How does a binder grip a surface that mixes oily side chains with charges and exposed backbone? Covering hydrophobic groups releases ordered water, but any polar group buried along the way needs a new partner. That is the problem posed by this site on the water stress/hypersensitive response domain-containing protein of Ramlibacter agri, and our binder is a nanobody.

The target sequence, possibly one domain of the protein: MEPLRVQVVDVQPAGGENLEIRLQVRLRLQNPNEFDIAYDGISVELELRNALVATGVTNASGTIPRFGETVVTLPVSASALNIAREAFNLFLRGDSHLPYVVRGKVGGALFNTVSFESRGELSLPAALLVPGR

The starting nanobody: QVQLQESGGGLVQAGGSLRLSCAVSGSTSPPVMMGWYRQAPGKQREFVASIIITGFAFYRDSVKGRFTISRDNAKNTVYLQMNSLKPEDTAVYYCNADFINPGDPNSFDDYWGQGTQVTVSS

In silico complex, binder last:
Amino acid sequence: MEPLRVQVVDVQPAGGENLEIRLQVRLRLQNPNEFDIAYDGISVELELRNALVATGVTNASGTIPRFGETVVTLPVSASALNIAREAFNLFLRGDSHLPYVVRGKVGGALFNTVSFESRGELSLPAALLVPGR
Amino acid sequence: QVQLQESGGGLVQAGGSLRLSCAVSGSTSPPVMMGWYRQAPGKQREFVASIIITGFAFYRDSVKGRFTISRDNAKNTVYLQMNSLKPEDTAVYYCNADFINPGDPNSFDDYWGQGTQVTVSS
């Protein structure tokens, strides 16, 4: 079973209280396999510099067509303190580039799980490097 | 020994403004996050706002647009500008600072001030 290909296509704020940041994230999942992938759950994780900073889980159900794609929306919760740690370390180093990994899976109790992963770097804008904004 | 000292609380009429300050002393490094929490009588302490070293800020939804947090990294001081105050903002406001634990960079040490009373009359 080949992994799905993942693309983040939209990120919308969804509120949040305390040090929990809530987002609605839209993912495009492309199925390179010759069979449909049915699912009744999706999970996703975000790592910054190999540190887990955000997770999302949904009980959404659907099917990703063979050689096709779907767009799914799920809630994602991020830890402000873990993000603050990674920004603090980057700020002290004077570095503006932060590596990230998005990974997750679709599946369920009745279906095989299928994974996805995407890697990249964030470039911090100059405005975020200026104290007191 | 890390110490946090709040100032700026008081009594104000609804619609008014106050500015809280919190100075951090006794540390060799800046905190990774500074912020404000509040507690009204008979209620749990709740988050108000926080700010990281880059100046990025987080707010409780009910105060967003009315309160502004800022920090002066040179003075290790955090400020909370509170505008358009409402009676429901009445509480003791506590300053908080989080530091990376020097023995475990994946852990945080948190410190709290003694609190400053904010009272908003109608």

Numbering is sequential along each chain, without an antibody scheme. All structures and binding effects here are model predictions, and none is an experimental finding.

The site includes helical target residues A80, L81, A84, R85 and F88, along with E17, N18, L19 and I21 from a strand-and-loop stretch. Every mutation is in the nanobody and is made on the current lead, initially the starting design.

What does T54→D + Y59→D do? Both positions lie in CDR2, where T54 grazes target F91 and L128, and Y59 has no steady contact.

Prediction: The design ranks far worse, and no reliable pose emerges. A carboxylate at 54 may be costly to strip of water beside hydrophobic side chains, though either aspartate could be responsible.

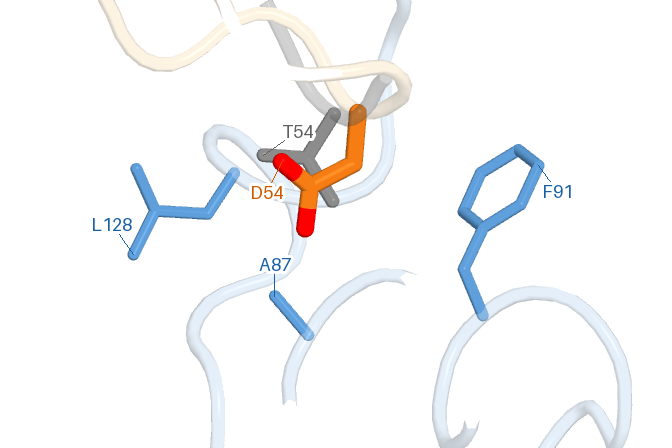
T54→D near target A87, F91 and L128, with the old side chain gray, the new one orange and the target blue. The close-ups each come from a single predicted structure, whose polar contacts are dashed; the text counts only contacts that most of the models share.

How does V32→I + M33→I fare in CDR1? V32 rests on target F88, while M33 reaches target L19, A80 and L81.

Prediction: The calculation strongly disfavors it and cannot place the binder with confidence. Isoleucine branches close to the backbone and may lack the flexible reach of methionine.

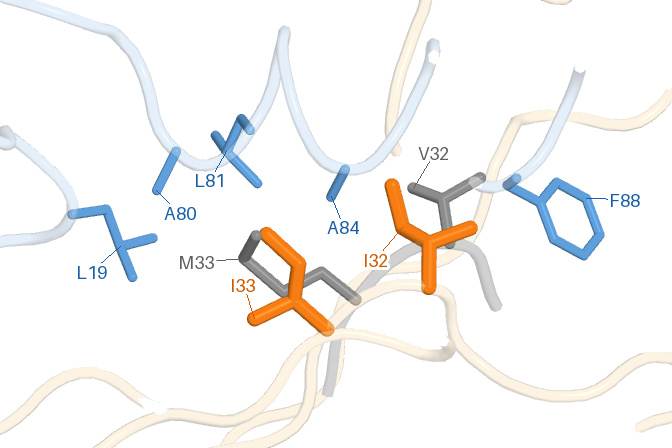
V32→I and M33→I with target L19, A80, L81, A84 and F88.

What about G55→R + F108→I? G55 in CDR2 has no regular partner, and F108 in CDR3 lies against target L81 and R85.

Prediction: This ranks worse, with an uncertain binding mode. A flat ring can cover both a leucine and an arginine's stem, which isoleucine may do less well. Losing glycine could also strain CDR2.

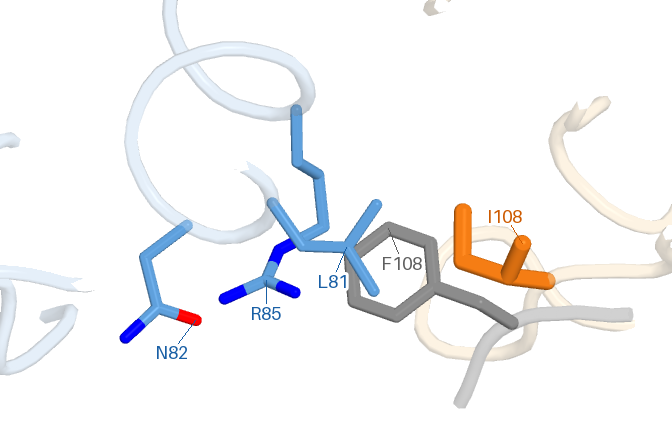
F108→I beside target L81, N82 and R85.

Where does I52→L + N106→Y leave us? I52 in CDR2 sits on target A84, and N106 in CDR3 only brushes target R85.

Prediction: It ranks far worse, and the complex is poorly defined. Leucine moves the branch point, which may matter against a small alanine, but the bulky tyrosine is an equally possible cause.

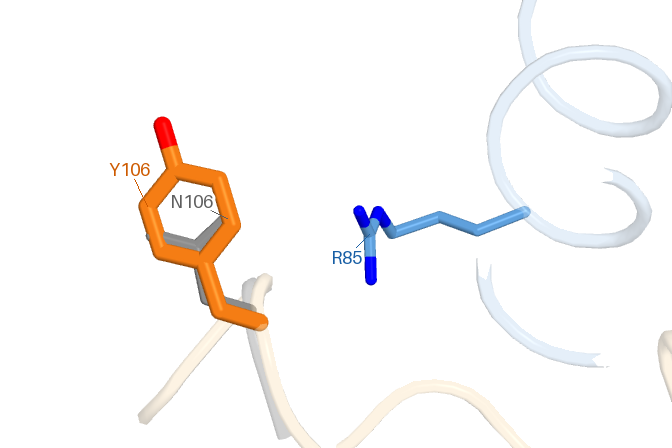
N106→Y next to target R85.

What happens with two methionines, I53→M + F108→M? I53 in CDR2 meets target F88 and F91, and F108 covers target L81 and R85.

Prediction: The design is heavily disfavored, with no dependable pose. Both positions stay hydrophobic, so side-chain shape or rigidity may count as well.

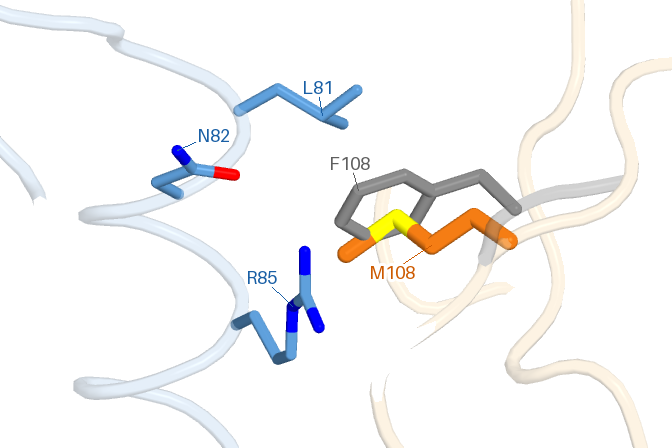
F108→M with target L81, N82 and R85.

How does CDR2 respond to T54→I + G55→Y + F58→M? T54 skims target F91 and L128, G55 has no lasting contact, and F58 leans on target I21 and A80.

Prediction: The variant ranks worse and has no convincing placement. Extra bulk at 54 and 55 might crowd the loop, but the mutations cannot be judged separately.

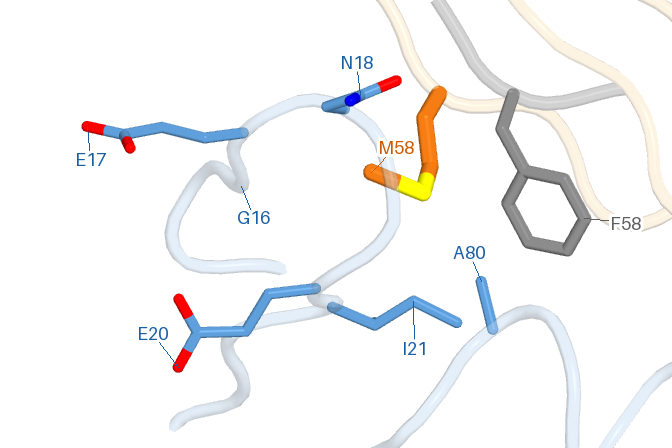
F58→M among target G16, E17, N18, E20, I21 and A80.

And I53→W + F56→E + F58→A? I53 touches target F88 and F91, F56 in CDR2 has no steady partner, and F58 contacts target I21 and A80.

Prediction: The calculation disfavors this by a wide margin, leaving the pose unresolved. Tryptophan may be too large, while glutamate and alanine both remove hydrophobic surface.

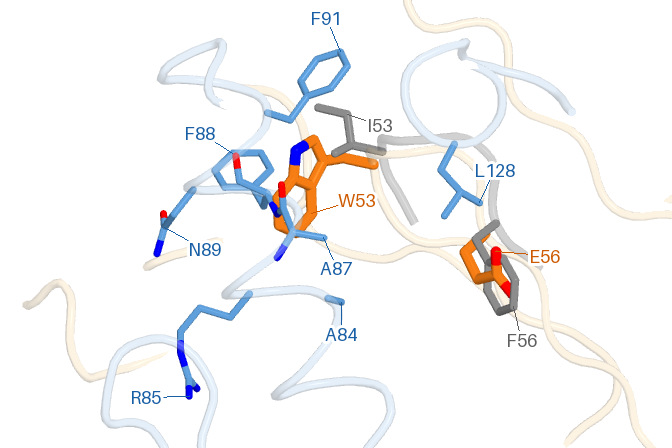
I53→W and F56→E near target A84, A87, F88, F91 and L128.

What follows from P30→M + G55→A? P30 in CDR1 lies on target F88, whereas G55 makes no consistent contact.

Prediction: It ranks worse, without a trustworthy pose. Proline restricts the backbone and glycine permits unusual angles, so either replacement might reshape a loop.

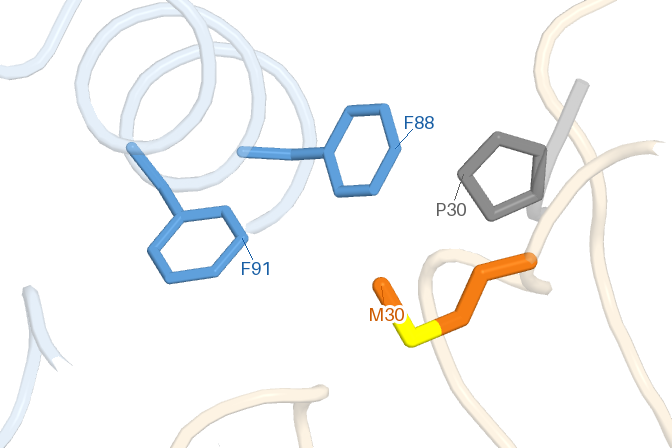
P30→M beside target F88 and F91.

How should we rate T54→V + G55→T + I100→G? T54 lightly touches target F91 and L128, G55 has no settled partner, and I100 in CDR3 presses on target R85 and F88.

Prediction: This design ranks far worse, and its position on the target is unclear. Removing the side chain at 100 plausibly leaves a gap over the helix, although the CDR2 mutations may contribute.

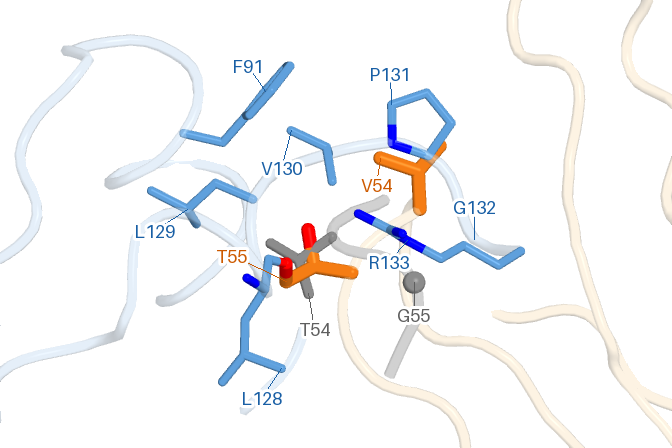
T54→V and G55→T near target F91 and the stretch from L128 to R133.

What comes of I53→L + Y59→F? I53 lies against target F88 and F91, and Y59 has no stable contact.

Prediction: The pair is strongly disfavored, and no firm pose is found. The contacts do not explain so large an effect from an isomer swap and a lost hydroxyl.

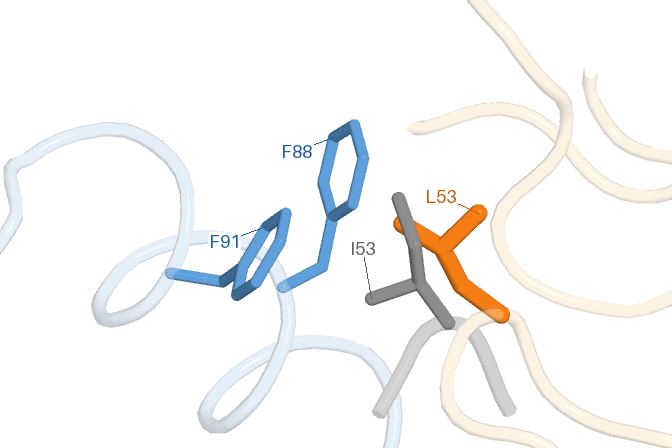
I53→L with target F88 and F91.

Suppose we make T54→E + F58→W + I100→L? T54 just reaches target F91 and L128, F58 meets target I21 and A80, and I100 rests on target R85 and F88.

Prediction: It ranks far worse, with no credible complex. As with aspartate, a charge at 54 may suit its oily neighbors poorly, and the larger ring could add crowding.

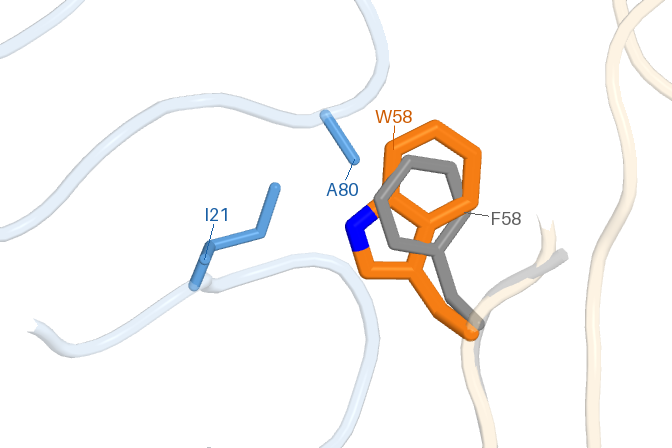
F58→W beside target I21 and A80.

What is the effect of T54→S + F56→Y? T54 has only glancing contact with target F91 and L128, and F56 has no steady contact.

Prediction: The design ranks better and becomes the current lead. S54 packs against target F91 and L129 and hydrogen-bonds to the backbone of target L128, while Y56 settles on target I21, A127 and L128. Elsewhere, binder P30 gains target L92, binder V32 gains target A84, and binder I53 gains target A87. Shedding a methyl may let the hydroxyl at 54 approach the backbone, but the two mutations share the credit.

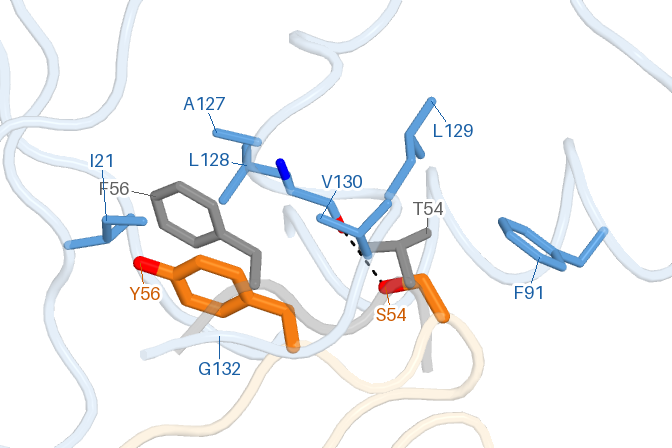
T54→S and F56→Y with target I21, F91, A127, L128 and L129.

With S54 and Y56 carried forward, how does V32→P + M33→F + F58→L do? V32 touches target A84 and F88, M33 spans target L19, A80, L81 and A84, and F58 meets target I21 and A80.

Prediction: It ranks far worse than the current lead, and the pose becomes uncertain. Proline may distort CDR1, and a rigid ring may not fit the space that methionine threads through.

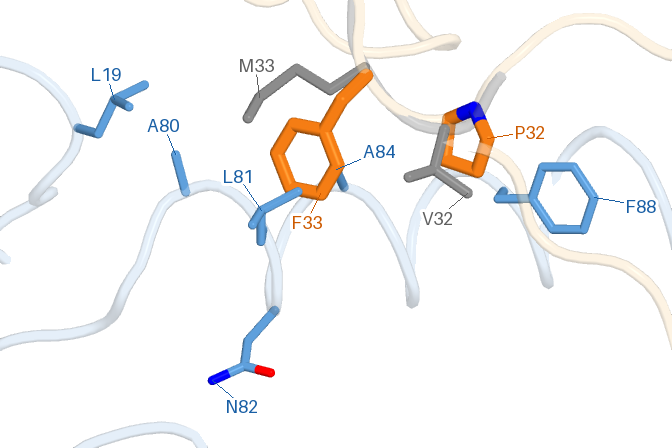
V32→P and M33→F near target L19, A80, L81, A84 and F88.

What about Y56→W + D98→L + P105→Q? Y56 lies on target I21, A127 and L128. In CDR3, D98 touches target L81, and P105 grazes target R85.

Prediction: The calculation strongly disfavors it. The binder shifts, and W56 meets target I83 instead of the tyrosine's partners. L98 hardly reaches target L81, and Q105 makes a backbone hydrogen bond with target R85. Binder P30 and I53 lose target L92, and binder V32 loses target A84. The new bond apparently cannot offset the lost packing.

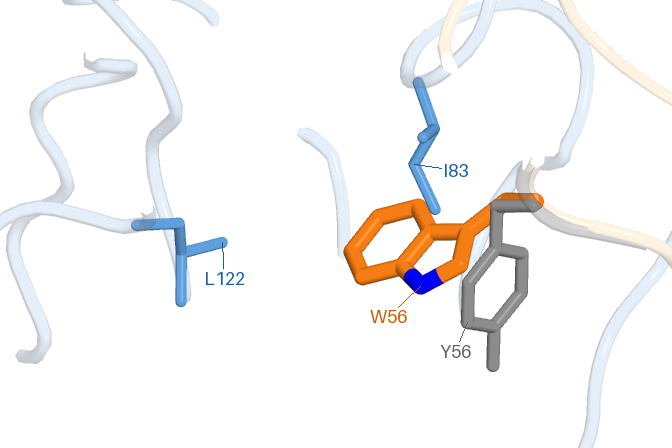
Y56→W with target I83 and L122.

Where does S54→T + Y59→D land? S54 contacts target F91 and L129 and bonds to the backbone of target L128, while Y59 brushes target N18.

Prediction: It ranks worse. T54 keeps target F91 but loses L129 and the hydrogen bond, and D59 only skims target R133. Binder P30 loses target L92, and binder I53 loses target A87 and L92. This fits the idea that threonine's methyl gets in the way, although D59 prevents a clean comparison.

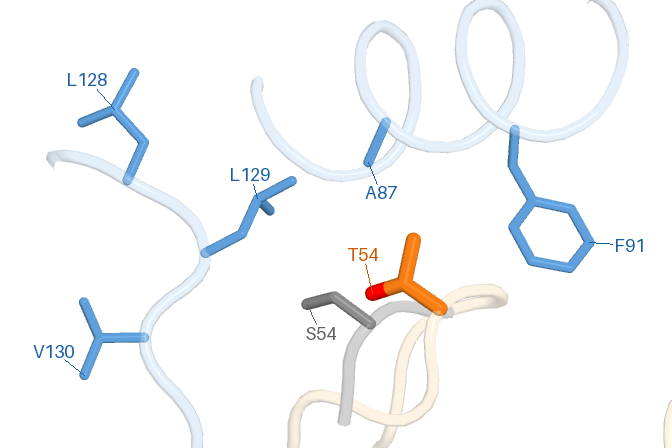
S54→T near target A87, F91, L128, L129 and V130.

How does CDR3 take D98→N + F108→H? Both original residues touch target L81, and F108 also covers target R85.

Prediction: The design is sharply disfavored and lacks a reliable pose. Histidine keeps a ring but is smaller and more polar, so it may cover the leucine poorly. The asparagine's role is unknown.

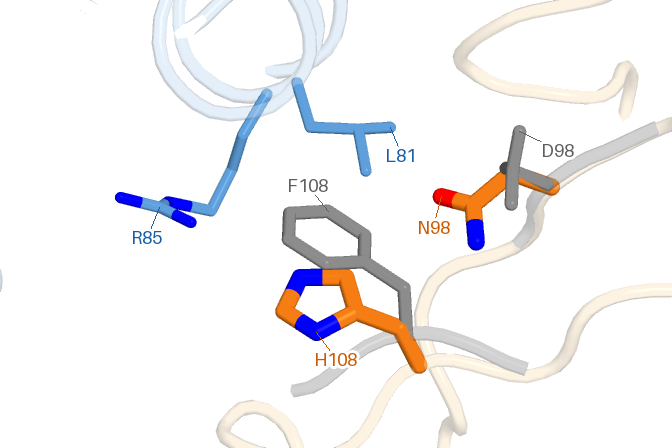
D98→N and F108→H beside target L81 and R85.

What do we expect from M33→I + D98→E? M33 reaches target L19, A80, L81 and A84, and D98 sits against target L81.

Prediction: This ranks far worse, with no well-defined placement. Isoleucine at 33 again accompanies a large loss, suggesting that methionine's shape matters. Glutamate also keeps a charge beside a leucine.

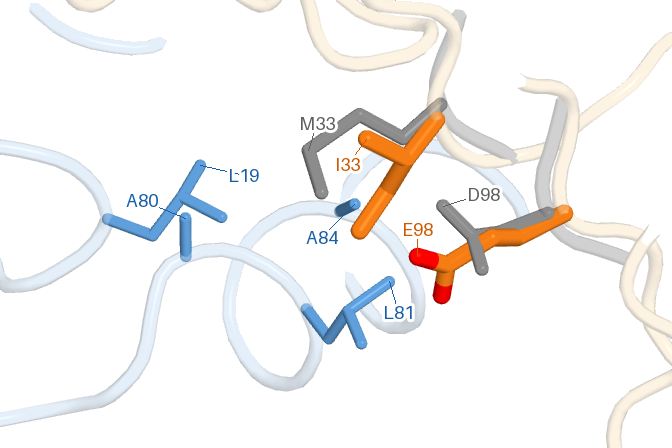
M33→I and D98→E with target L19, A80, L81 and A84.

What does V32→L + F58→I + D98→Q do? V32 contacts target A84 and F88, F58 rests on target I21 and A80, and D98 touches target L81.

Prediction: It ranks far better and becomes the current lead. In a shifted pose, L32 adds target R85 to A84 and F88, I58 meets target G16, E17 and I21, and Q98 stays on target L81. Binder S54 now bonds to the backbone of target A127 and packs on target L128. Framework F47 trades target L19 for E17, while binder P30 loses target L92 and binder M33 loses target A84.

Leucine's reach, isoleucine's compact shape and glutamine's neutrality may all help, but none is isolated. Neutrality alone seems insufficient, since the designs with leucine or asparagine at 98 rank far worse.

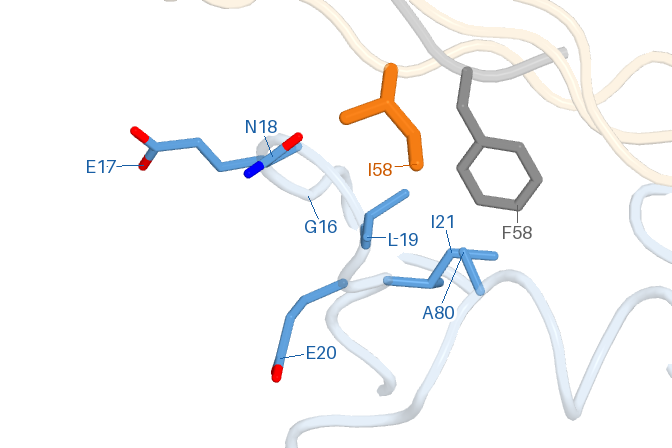
F58→I among target G16, E17, N18, L19, I21 and A80.

This design is the best overall. It carries V32→L + T54→S + F56→Y + F58→I + D98→Q, ranks far better than the start, and has a confidently predicted interface.

The final nanobody: QVQLQESGGGLVQAGGSLRLSCAVSGSTSPPLMMGWYRQAPGKQREFVASIIISGYAIYRDSVKGRFTISRDNAKNTVYLQMNSLKPEDTAVYYCNAQFINPGDPNSFDDYWGQGTQVTVSS

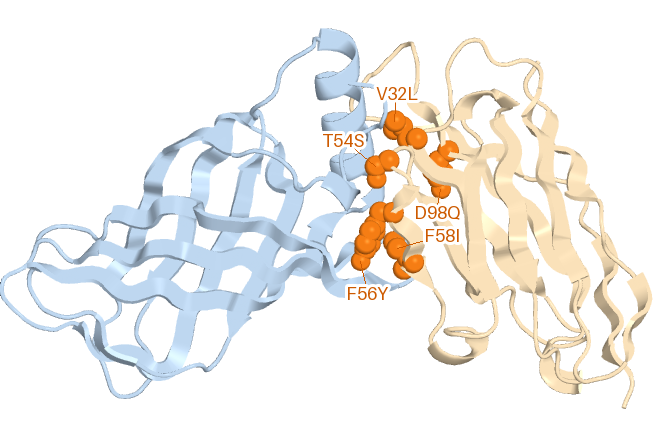
The final complex, with the target pale blue, the binder pale orange and the side chains that differ from the start as orange spheres.

So what does this target want? The predictions favor closely fitted, mostly hydrophobic cover for the helical face from target A80 to F88. The binder supplies it with P30, L32, a flexible M33, branched I52, I53 and I100, and aromatic F108. A neutral Q98 sits beside target L81.

In CDR2, they favor a small hydroxyl at 54 that reaches the target backbone near A127, and a compact I58 against target G16, E17 and I21. Tyrosine at 56 packs on target P13, I21, A127 and L128 and hydrogen-bonds to the backbone of target G15. The framework helps too, with binder Y37 bonding to target N18 and binder F47 packing on target E17 and N18.

The calculation disfavors designs with acidic or larger side chains at binder position 54, tryptophan at 53, 56 or 58, or replacements for M33, I53, G55, Y59, I100 or F108. Because the mutations come in groups, these cautions apply to combinations, and they suggest that even a swap between similar hydrophobic residues needs checking for fit.